Mutating a minibinder against a bacterial cupin protein

The starting design was a 94-residue minibinder, modelled against a bacterial cupin type-2 domain-containing protein.

Target sequence: MHFHSGAVTNWHHHPGGQLLFVVSGNARVGTIADGAVAIDPGHLVVAPPDEAHWHGAADGCDCTLLAVTWGTTCWHDEVPDLDH

Starting binder sequence: RLLRGLFPDGIVPVTIELPVGRPLSRREAREFRRSIPRIVEAAADIDRERFGASPRAVRRFARELRAVLLRAVEAAKRGESFTAEINLDLNEPN

A model of the two together, with the target as the first chain:
């Protein structure tokens, strides 16, 4: 999914986990434990299995984000709280 | 702890997604391509550490993932979103 203007996914998890790589732009990843963490182009994030998370573009930014996902995504329908 | 029990037929579907909203610049495409070995190695580590995949299964997966990512670079240079699926075969013997 291409992310415009700070857009992010809903909360979700993957039974086998997910690898994220920022191809361009500025991204962020959120978890319950750590909140939102900015990630820059060239950064590689390994999301653990069964950990609920969300990801997308940094606030006010666009990004192109490669996702490699083991197993089927389980979507939670909740929109993340972007600390507002 | 190994995740292979979550996939009782021994086949882990792995989806590769690269949505793009515009063509990558020449610099962006070059940097993406140069990062492929690091991406593939991180994915191979997941196969080994989380799934206990045999060395042969990991090598096959890594080879396939590299090929898929090279195709993703070319699609992204054209401004085309890319999706592919490959399998990690946990039944493959060493």

The binder's first strand lay alongside a target strand, pairing backbone to backbone with target Ala67, Thr69 and Gly71. Its first helix covered target Phe21, Val23 and Leu66, while side chains from the strand and both helices gathered around target Trp70. All structures and binding changes described here were computed from modelled interfaces, and none was measured. Each step mutated the working design, meaning the best binder up to that point.

1. Leu18 to Ile was paired with Ser35 to Arg. Leu18, in the first strand, had touched target Leu66, and Ser35, in the first helix, target Phe21. The variant was predicted to bind about as well and was set aside. Both contacts survived. Arg35 hydrogen-bonded to the target's Gly42 backbone, but binder Arg38 lost its bond there, suggesting an even trade.

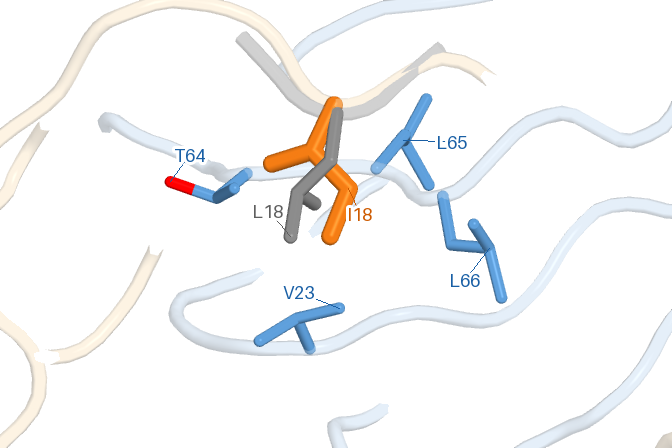
Leu18 to Ile near target Val23, Thr64, Leu65 and Leu66, with the old side chain gray, the new one orange and the target blue. These views use one predicted model apiece and draw its polar contacts as dashes; the description keeps to bonds found in a majority of the models.

2. Leu18 to Ile returned with Pro19 to Phe and Gly21 to Ala. Leu18 had met target Leu66, Pro19 had rested on target Met1 and His2, and the backbone of loop residue Gly21 had bonded to that histidine. Predicted affinity turned out higher, and this became the working design. Phe19 contacted target Met1, Phe3 and Leu65 and paired with the Leu65 backbone. Ile18 shifted to target Thr64, Ala21 engaged target Cys63 and Thr64, binder Val20 took over the His2 bond, and binder Arg22 formed a salt bridge with target Asp62. Proline has no backbone NH to donate, so replacing it plausibly extended the strand pairing, though the three mutations share the credit.

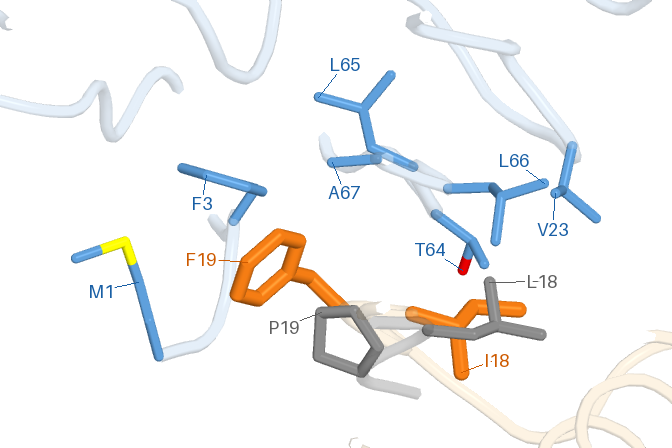
Pro19 to Phe and Leu18 to Ile near target Met1, Phe3 and Thr64 through Ala67.

3. Ser35 to Arg was combined with Ser81 to Asn. Ser35 had lain against target Phe21, and Ser81, in a loop, had only grazed target Met1 and His2. The model flagged the pair as probably indistinguishable from the working design, which stayed. Asn81 bonded to the target's Met1 backbone, apparently to little effect, and Arg35 again replaced Arg38 at target Gly42.

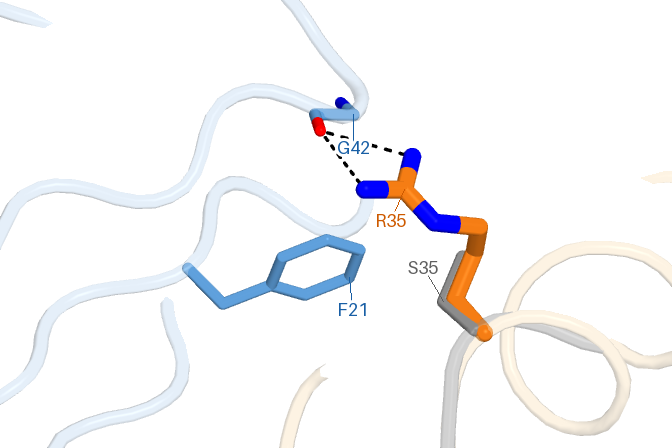
Ser35 to Arg beside target Phe21 and Gly42.

4. Ser35 to Arg came next with Pro55 to Asp. Ser35 had met target Phe21, whereas Pro55, in the second helix, had no lasting target contact. The modelled binder held the target just as firmly, and neither mutation was kept. Asp55 also stayed clear of the target, and the arginines repeated their exchange.

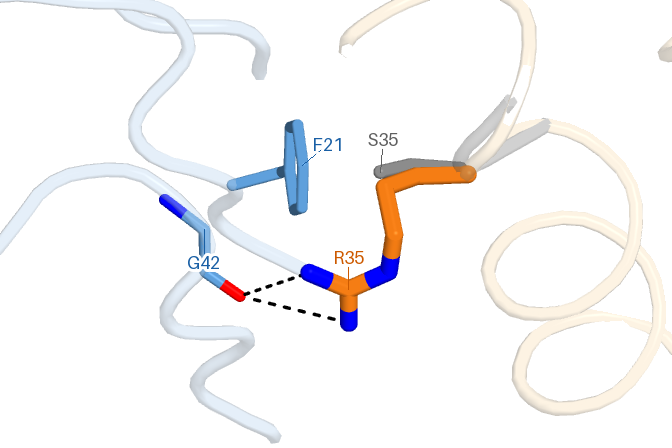
Ser35 to Arg with target Phe21 and Gly42.

5. Three first-helix mutations followed: Ser35 to Arg, Pro37 to Asp and Arg50 to Asn. Ser35 had touched target Phe21, and Pro37 was off the interface. Arg50 had rested on target Pro49 and bonded to the target backbone at Gly16 and Ala47. The variant was predicted to bind about as well and was dropped. Asn50 retained only the Gly16 bond, while binder Phe51 gained contact with that glycine. A shorter polar side chain seemed tolerable at 50.

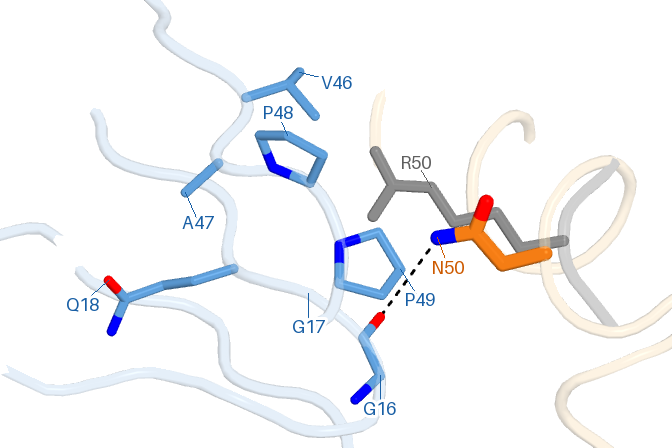
Arg50 to Asn near target Gly16, Ala47 and Pro49.

6. Ile16 to Val accompanied Ser35 to Arg. Ile16, in the first strand, had leaned on target Val68, and Ser35 on target Phe21. Computed affinity was essentially unchanged, as was the working design. Valine, also branched and well suited to strands, still reached Val68. Arg35 once more gained the target Gly42 bond at Arg38's expense.

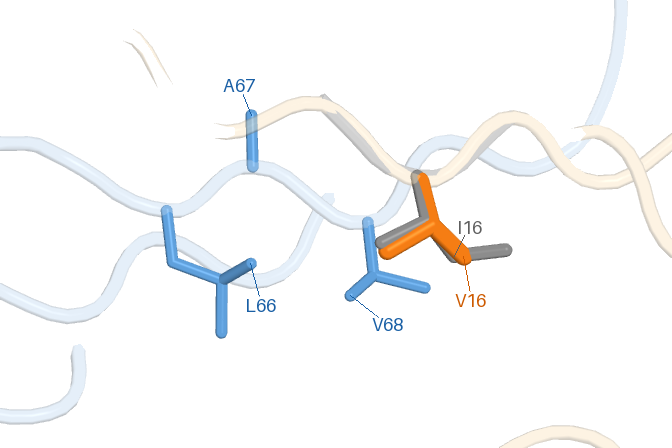
Ile16 to Val beside target Leu66, Ala67 and Val68.

7. Asp47 to Asn was made with Leu88 to Val. Asp47, in the first helix, had hydrogen-bonded to target Trp70, which Leu88, in the second strand, only brushed. The model flagged this variant as probably tighter, and it became the working design. Asn47 kept the bond, and Val88 had no persistent target contact. The contacts do not explain the gain. A neutral amide may be cheaper to bury beside tryptophan than a charged carboxylate, but neither mutation was tested alone.

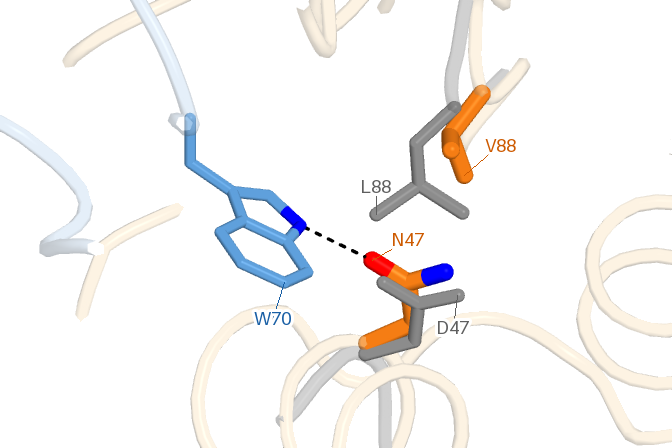
Asp47 to Asn and Leu88 to Val near target Trp70.

8. Arg22 to Lys was paired with Phe61 to Met. Arg22 had formed the loop's salt bridge with target Asp62, and Phe61, in the second helix, had skimmed target Trp70. The modelled binder held on just as firmly, and the pair was discarded. Met61 remained marginal, and Lys22 lost the bridge, which suggests that this charge pair contributed little.

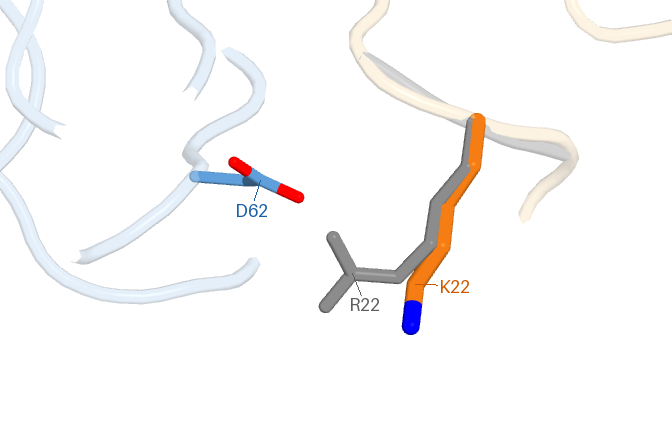
Arg22 to Lys near target Asp62.

9. Glu17 to Tyr went in with Leu69 to Met. Glu17 had paired through its backbone with target Ala67, and Leu69, in the second helix, had touched target Leu66. The variant was predicted to bind worse and was rejected. Both contacts remained, but binder Val20 and Arg22 lost their links to target His2 and Asp62. The loop may have been disturbed, though the cause is unclear.

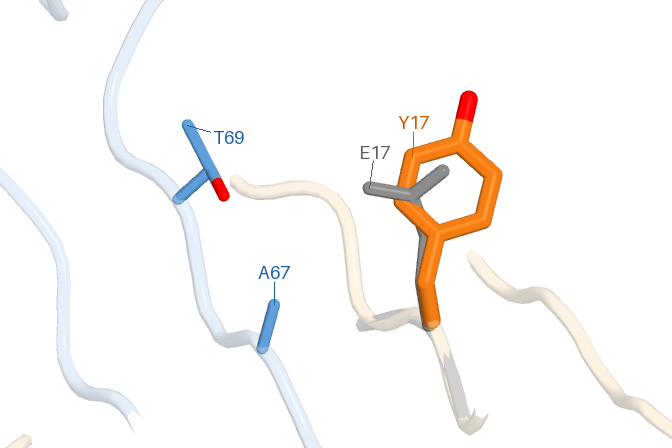
Glu17 to Tyr beside target Ala67 and Thr69.

10. Phe19 to Pro was combined with Arg50 to Tyr and Glu85 to Val. Phe19 had engaged target Met1, Phe3 and Leu65, Arg50 had bonded to target Gly16 and Ala47, and Glu85, in the second strand, had no stable partner on the target. Predicted affinity came out lower, so the working design stood. Pro19 fell back to target Met1 and His2 without the Leu65 pairing, and Tyr50 kept only a contact with target Pro49. Lost hydrogen bonds at either site could have been responsible.

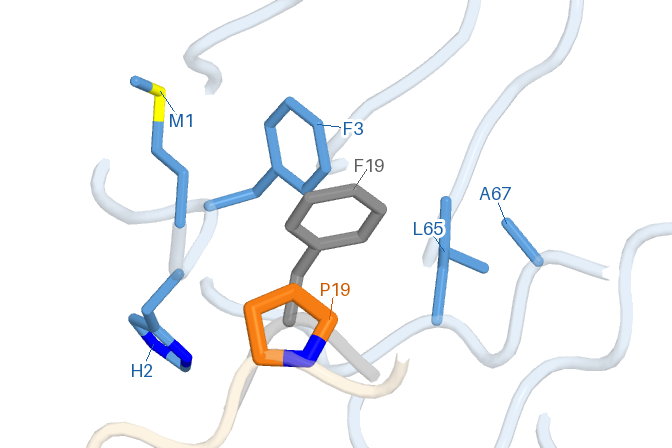
Phe19 to Pro near target Met1, His2, Phe3 and Leu65.

11. Phe19 to Asn came with Phe51 to Tyr and Leu69 to Phe. Phe19 had met target Met1, Phe3 and Leu65, Phe51 target Trp70, and Leu69 target Leu66. The model rated the set as probably indistinguishable from the working design, and it was not adopted. Asn19 preserved the Leu65 backbone pairing and the Met1 and Phe3 contacts, and bonded to Met1's backbone. Tyr51 took over Arg50's bond to target Gly16, and Phe69 also reached target Val68. An aromatic ring at 19 therefore seemed dispensable in this combination.

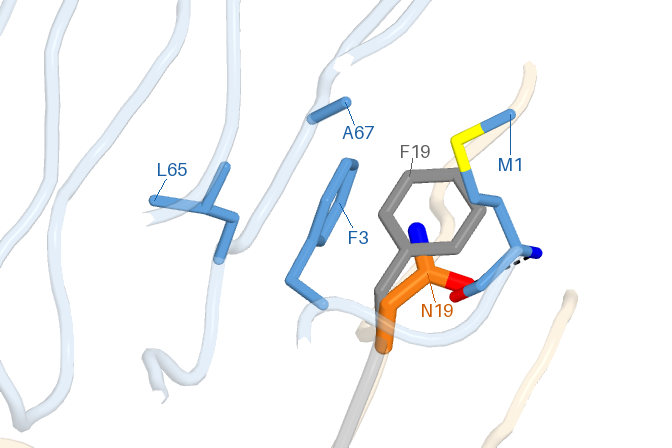
Phe19 to Asn near target Met1, Phe3 and Leu65.

12. Leu6 to Ala was joined by Thr15 to Ile. Leu6, in the opening loop, had rested on target Pro15, and Thr15 had paired with the target's Thr69 backbone. The modelled grip was just as firm, and neither mutation was retained. Ile15 kept the pairing, which needs no particular side chain. Ala6 scarcely reached Pro15, but binder Phe7 picked up that contact, perhaps compensating.

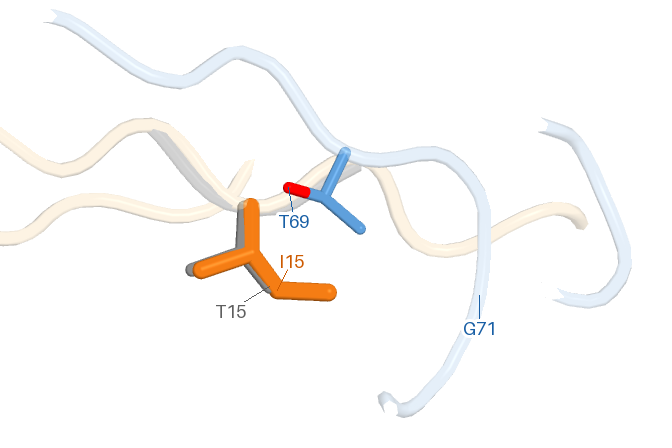
Thr15 to Ile beside target Thr69 and Gly71.

13. Phe19 to Pro was tried with Phe32 to Leu and Ile46 to Asn. Phe19 had engaged target Met1, Phe3 and Leu65. In the first helix, Phe32 had covered target Val23 and Leu66, and Ile46 target Leu19 and Trp70. The variant was predicted to bind far worse and was rejected. Pro19 broke the Leu65 pairing, Leu32 exchanged Leu66 for target Phe21, and Asn46 gave up Leu19 while bonding to target Gly16. Poorer hydrophobic packing may have compounded the shortened strand pairing.

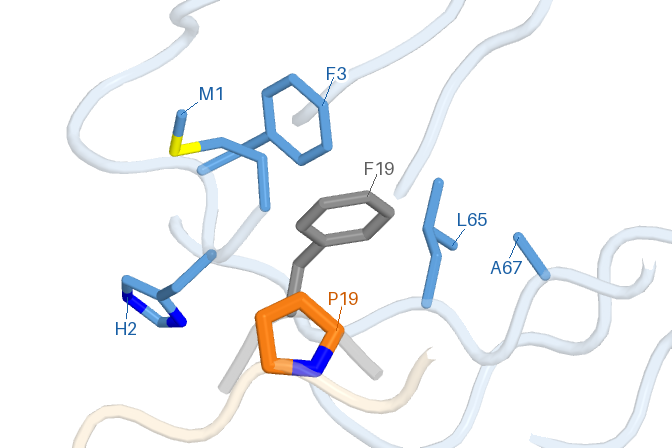
Phe19 to Pro with target Met1, His2, Phe3 and Leu65.

14. Phe19 to Pro and Arg50 to Tyr were made as a pair. Phe19 had paired with target Leu65, and Arg50 had bonded to target Gly16 and Ala47. Computed affinity was much lower, and the working design stayed. All those bonds disappeared, Pro19 hardly met the target, and binder Ala21 lost target Cys63 and Thr64. The strand's end probably loosened. Why step 10 suffered less is unclear, since its additional Val85 made no lasting target contact.

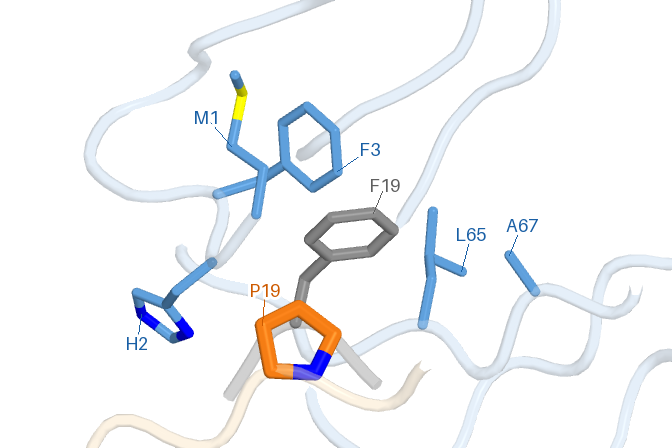
Phe19 to Pro beside target Met1, Phe3, Leu65 and Ala67.

15. Leu3 to Ser accompanied Phe51 to Tyr. Leu3, in the opening loop, had touched target Pro49, and Phe51 target Trp70. The model judged the pair probably indistinguishable from the working design, which was retained. Ser3 lost its contact. Tyr51 stayed on Trp70 and bonded to the target's Gly16 backbone, while binder Arg50 let go of target Ala47. Small gains and losses may have cancelled.

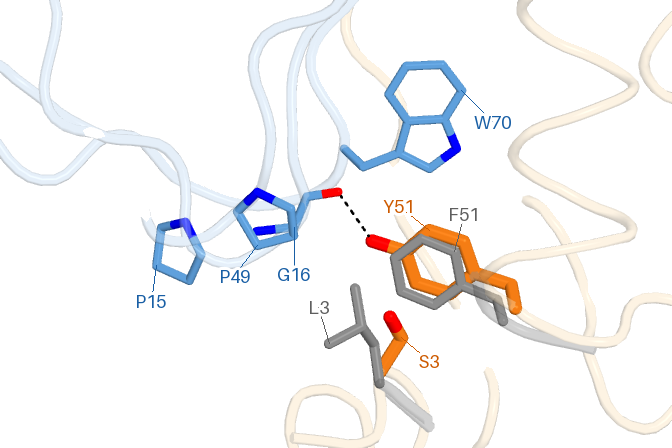
Phe51 to Tyr and Leu3 to Ser near target Pro15, Gly16, Pro49 and Trp70.

16. Phe19 to Leu was paired with Val20 to Ser. Phe19 had contacted target Met1, Phe3 and Leu65, and Val20 target His2 and Thr64. The modelled binder held the target less firmly and was dropped. Both positions kept their backbone hydrogen bonds, but Leu19 lay against Met1 alone and Ser20 left Thr64. Backbone pairing apparently was not enough without the surrounding side-chain contacts.

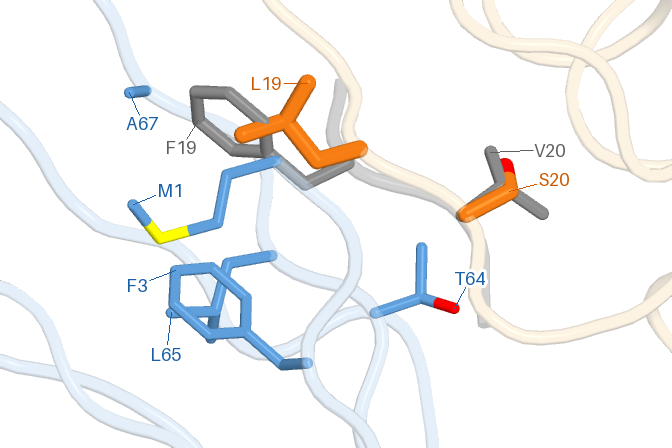
Phe19 to Leu and Val20 to Ser near target Met1, Phe3, Thr64 and Leu65.

17. Ile46 to Trp came with Phe51 to Leu and Ser81 to His. Ile46 had touched target Leu19 and Trp70, Phe51 had also met Trp70, and Ser81 had grazed target His2. The variant was predicted to bind worse and was not kept. Trp46 reached target Gly16, Val46 and Pro49 but left Leu19, and binder Arg50 lost its bonds to the target backbone. Leu51 only skimmed Trp70, and His81 stayed peripheral. The bulky indole may have crowded Arg50 while the smaller leucine left Trp70 less covered.

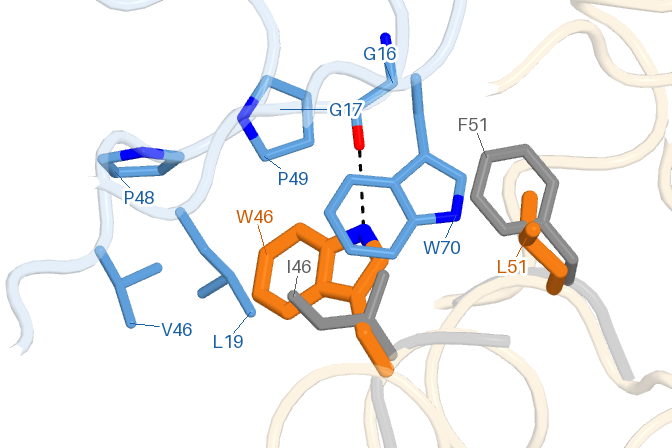
Ile46 to Trp and Phe51 to Leu near target Gly16, Leu19, Pro49 and Trp70.

18. Val12 to Tyr, Phe19 to Leu and Ala21 to Tyr were combined. Val12, in the first strand, had touched target Trp70, Phe19 target Met1, Phe3 and Leu65, and Ala21 target Cys63 and Thr64. Predicted affinity turned out lower, and the set was rejected. Tyr12 stayed on Trp70, and Tyr21 spread across target Asp62, Cys63 and Thr64. However, Leu19 kept only Met1, and the backbone bonds from positions 19 and 21 vanished. The added bulk may have pushed this segment out of alignment.

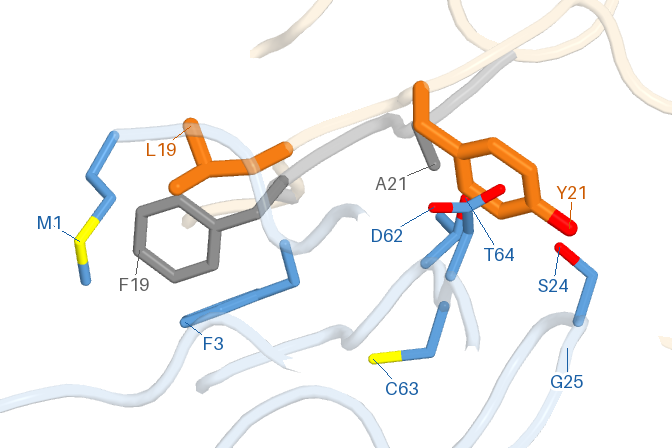
Phe19 to Leu and Ala21 to Tyr near target Met1, Phe3, Asp62, Cys63 and Thr64.

The best design overall came from step 7 and carried Leu18 to Ile, Pro19 to Phe, Gly21 to Ala, Asp47 to Asn and Leu88 to Val. It was predicted to bind far better than the starting design, with a confidently modelled interface.

Final binder sequence: RLLRGLFPDGIVPVTIEIFVARPLSRREAREFRRSIPRIVEAAADINRERFGASPRAVRRFARELRAVLLRAVEAAKRGESFTAEINVDLNEPN

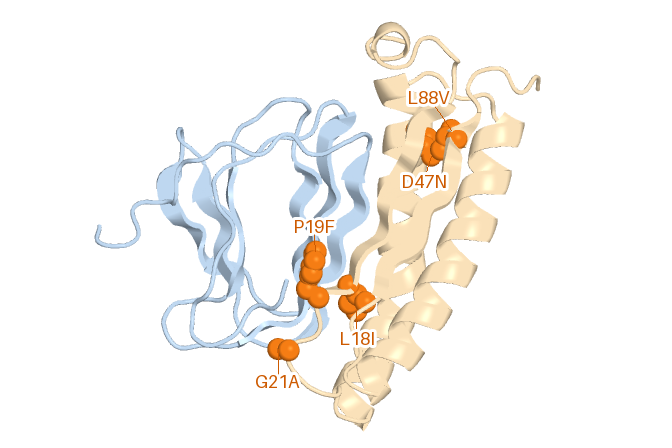
The final complex, with the target pale blue, the binder pale orange and side chains that differ from the start as orange spheres.

For this target, the predictions favor a binder strand paired along target Leu65 to Gly71. Binder position 19 did best when it both donated a backbone hydrogen bond to Leu65 and reached target Met1 and Phe3, as Phe did and Asn could in one combination. The favored neighbors were Ile18, Val20 and a small Ala21, fitted against target Cys63 and Thr64.

The predictions also favor hydrophobic cover from binder Phe32 and Ile39 over target Phe21, Val23 and Leu66. Around target Trp70, they favor aliphatic Ile46, an aromatic ring at 51 and a neutral hydrogen-bonding Asn47, the last seen only alongside Val88. At binder position 50, Arg or Asn could bond to the target backbone.

Variants with Pro or Leu at 19, Asn or Trp at 46, or Tyr at 17, 21 or 50 were all predicted to be weaker, so these are worth avoiding, although each was tested with other mutations. Arg35 and an added peripheral hydrogen bond at 81 offered no predicted gain.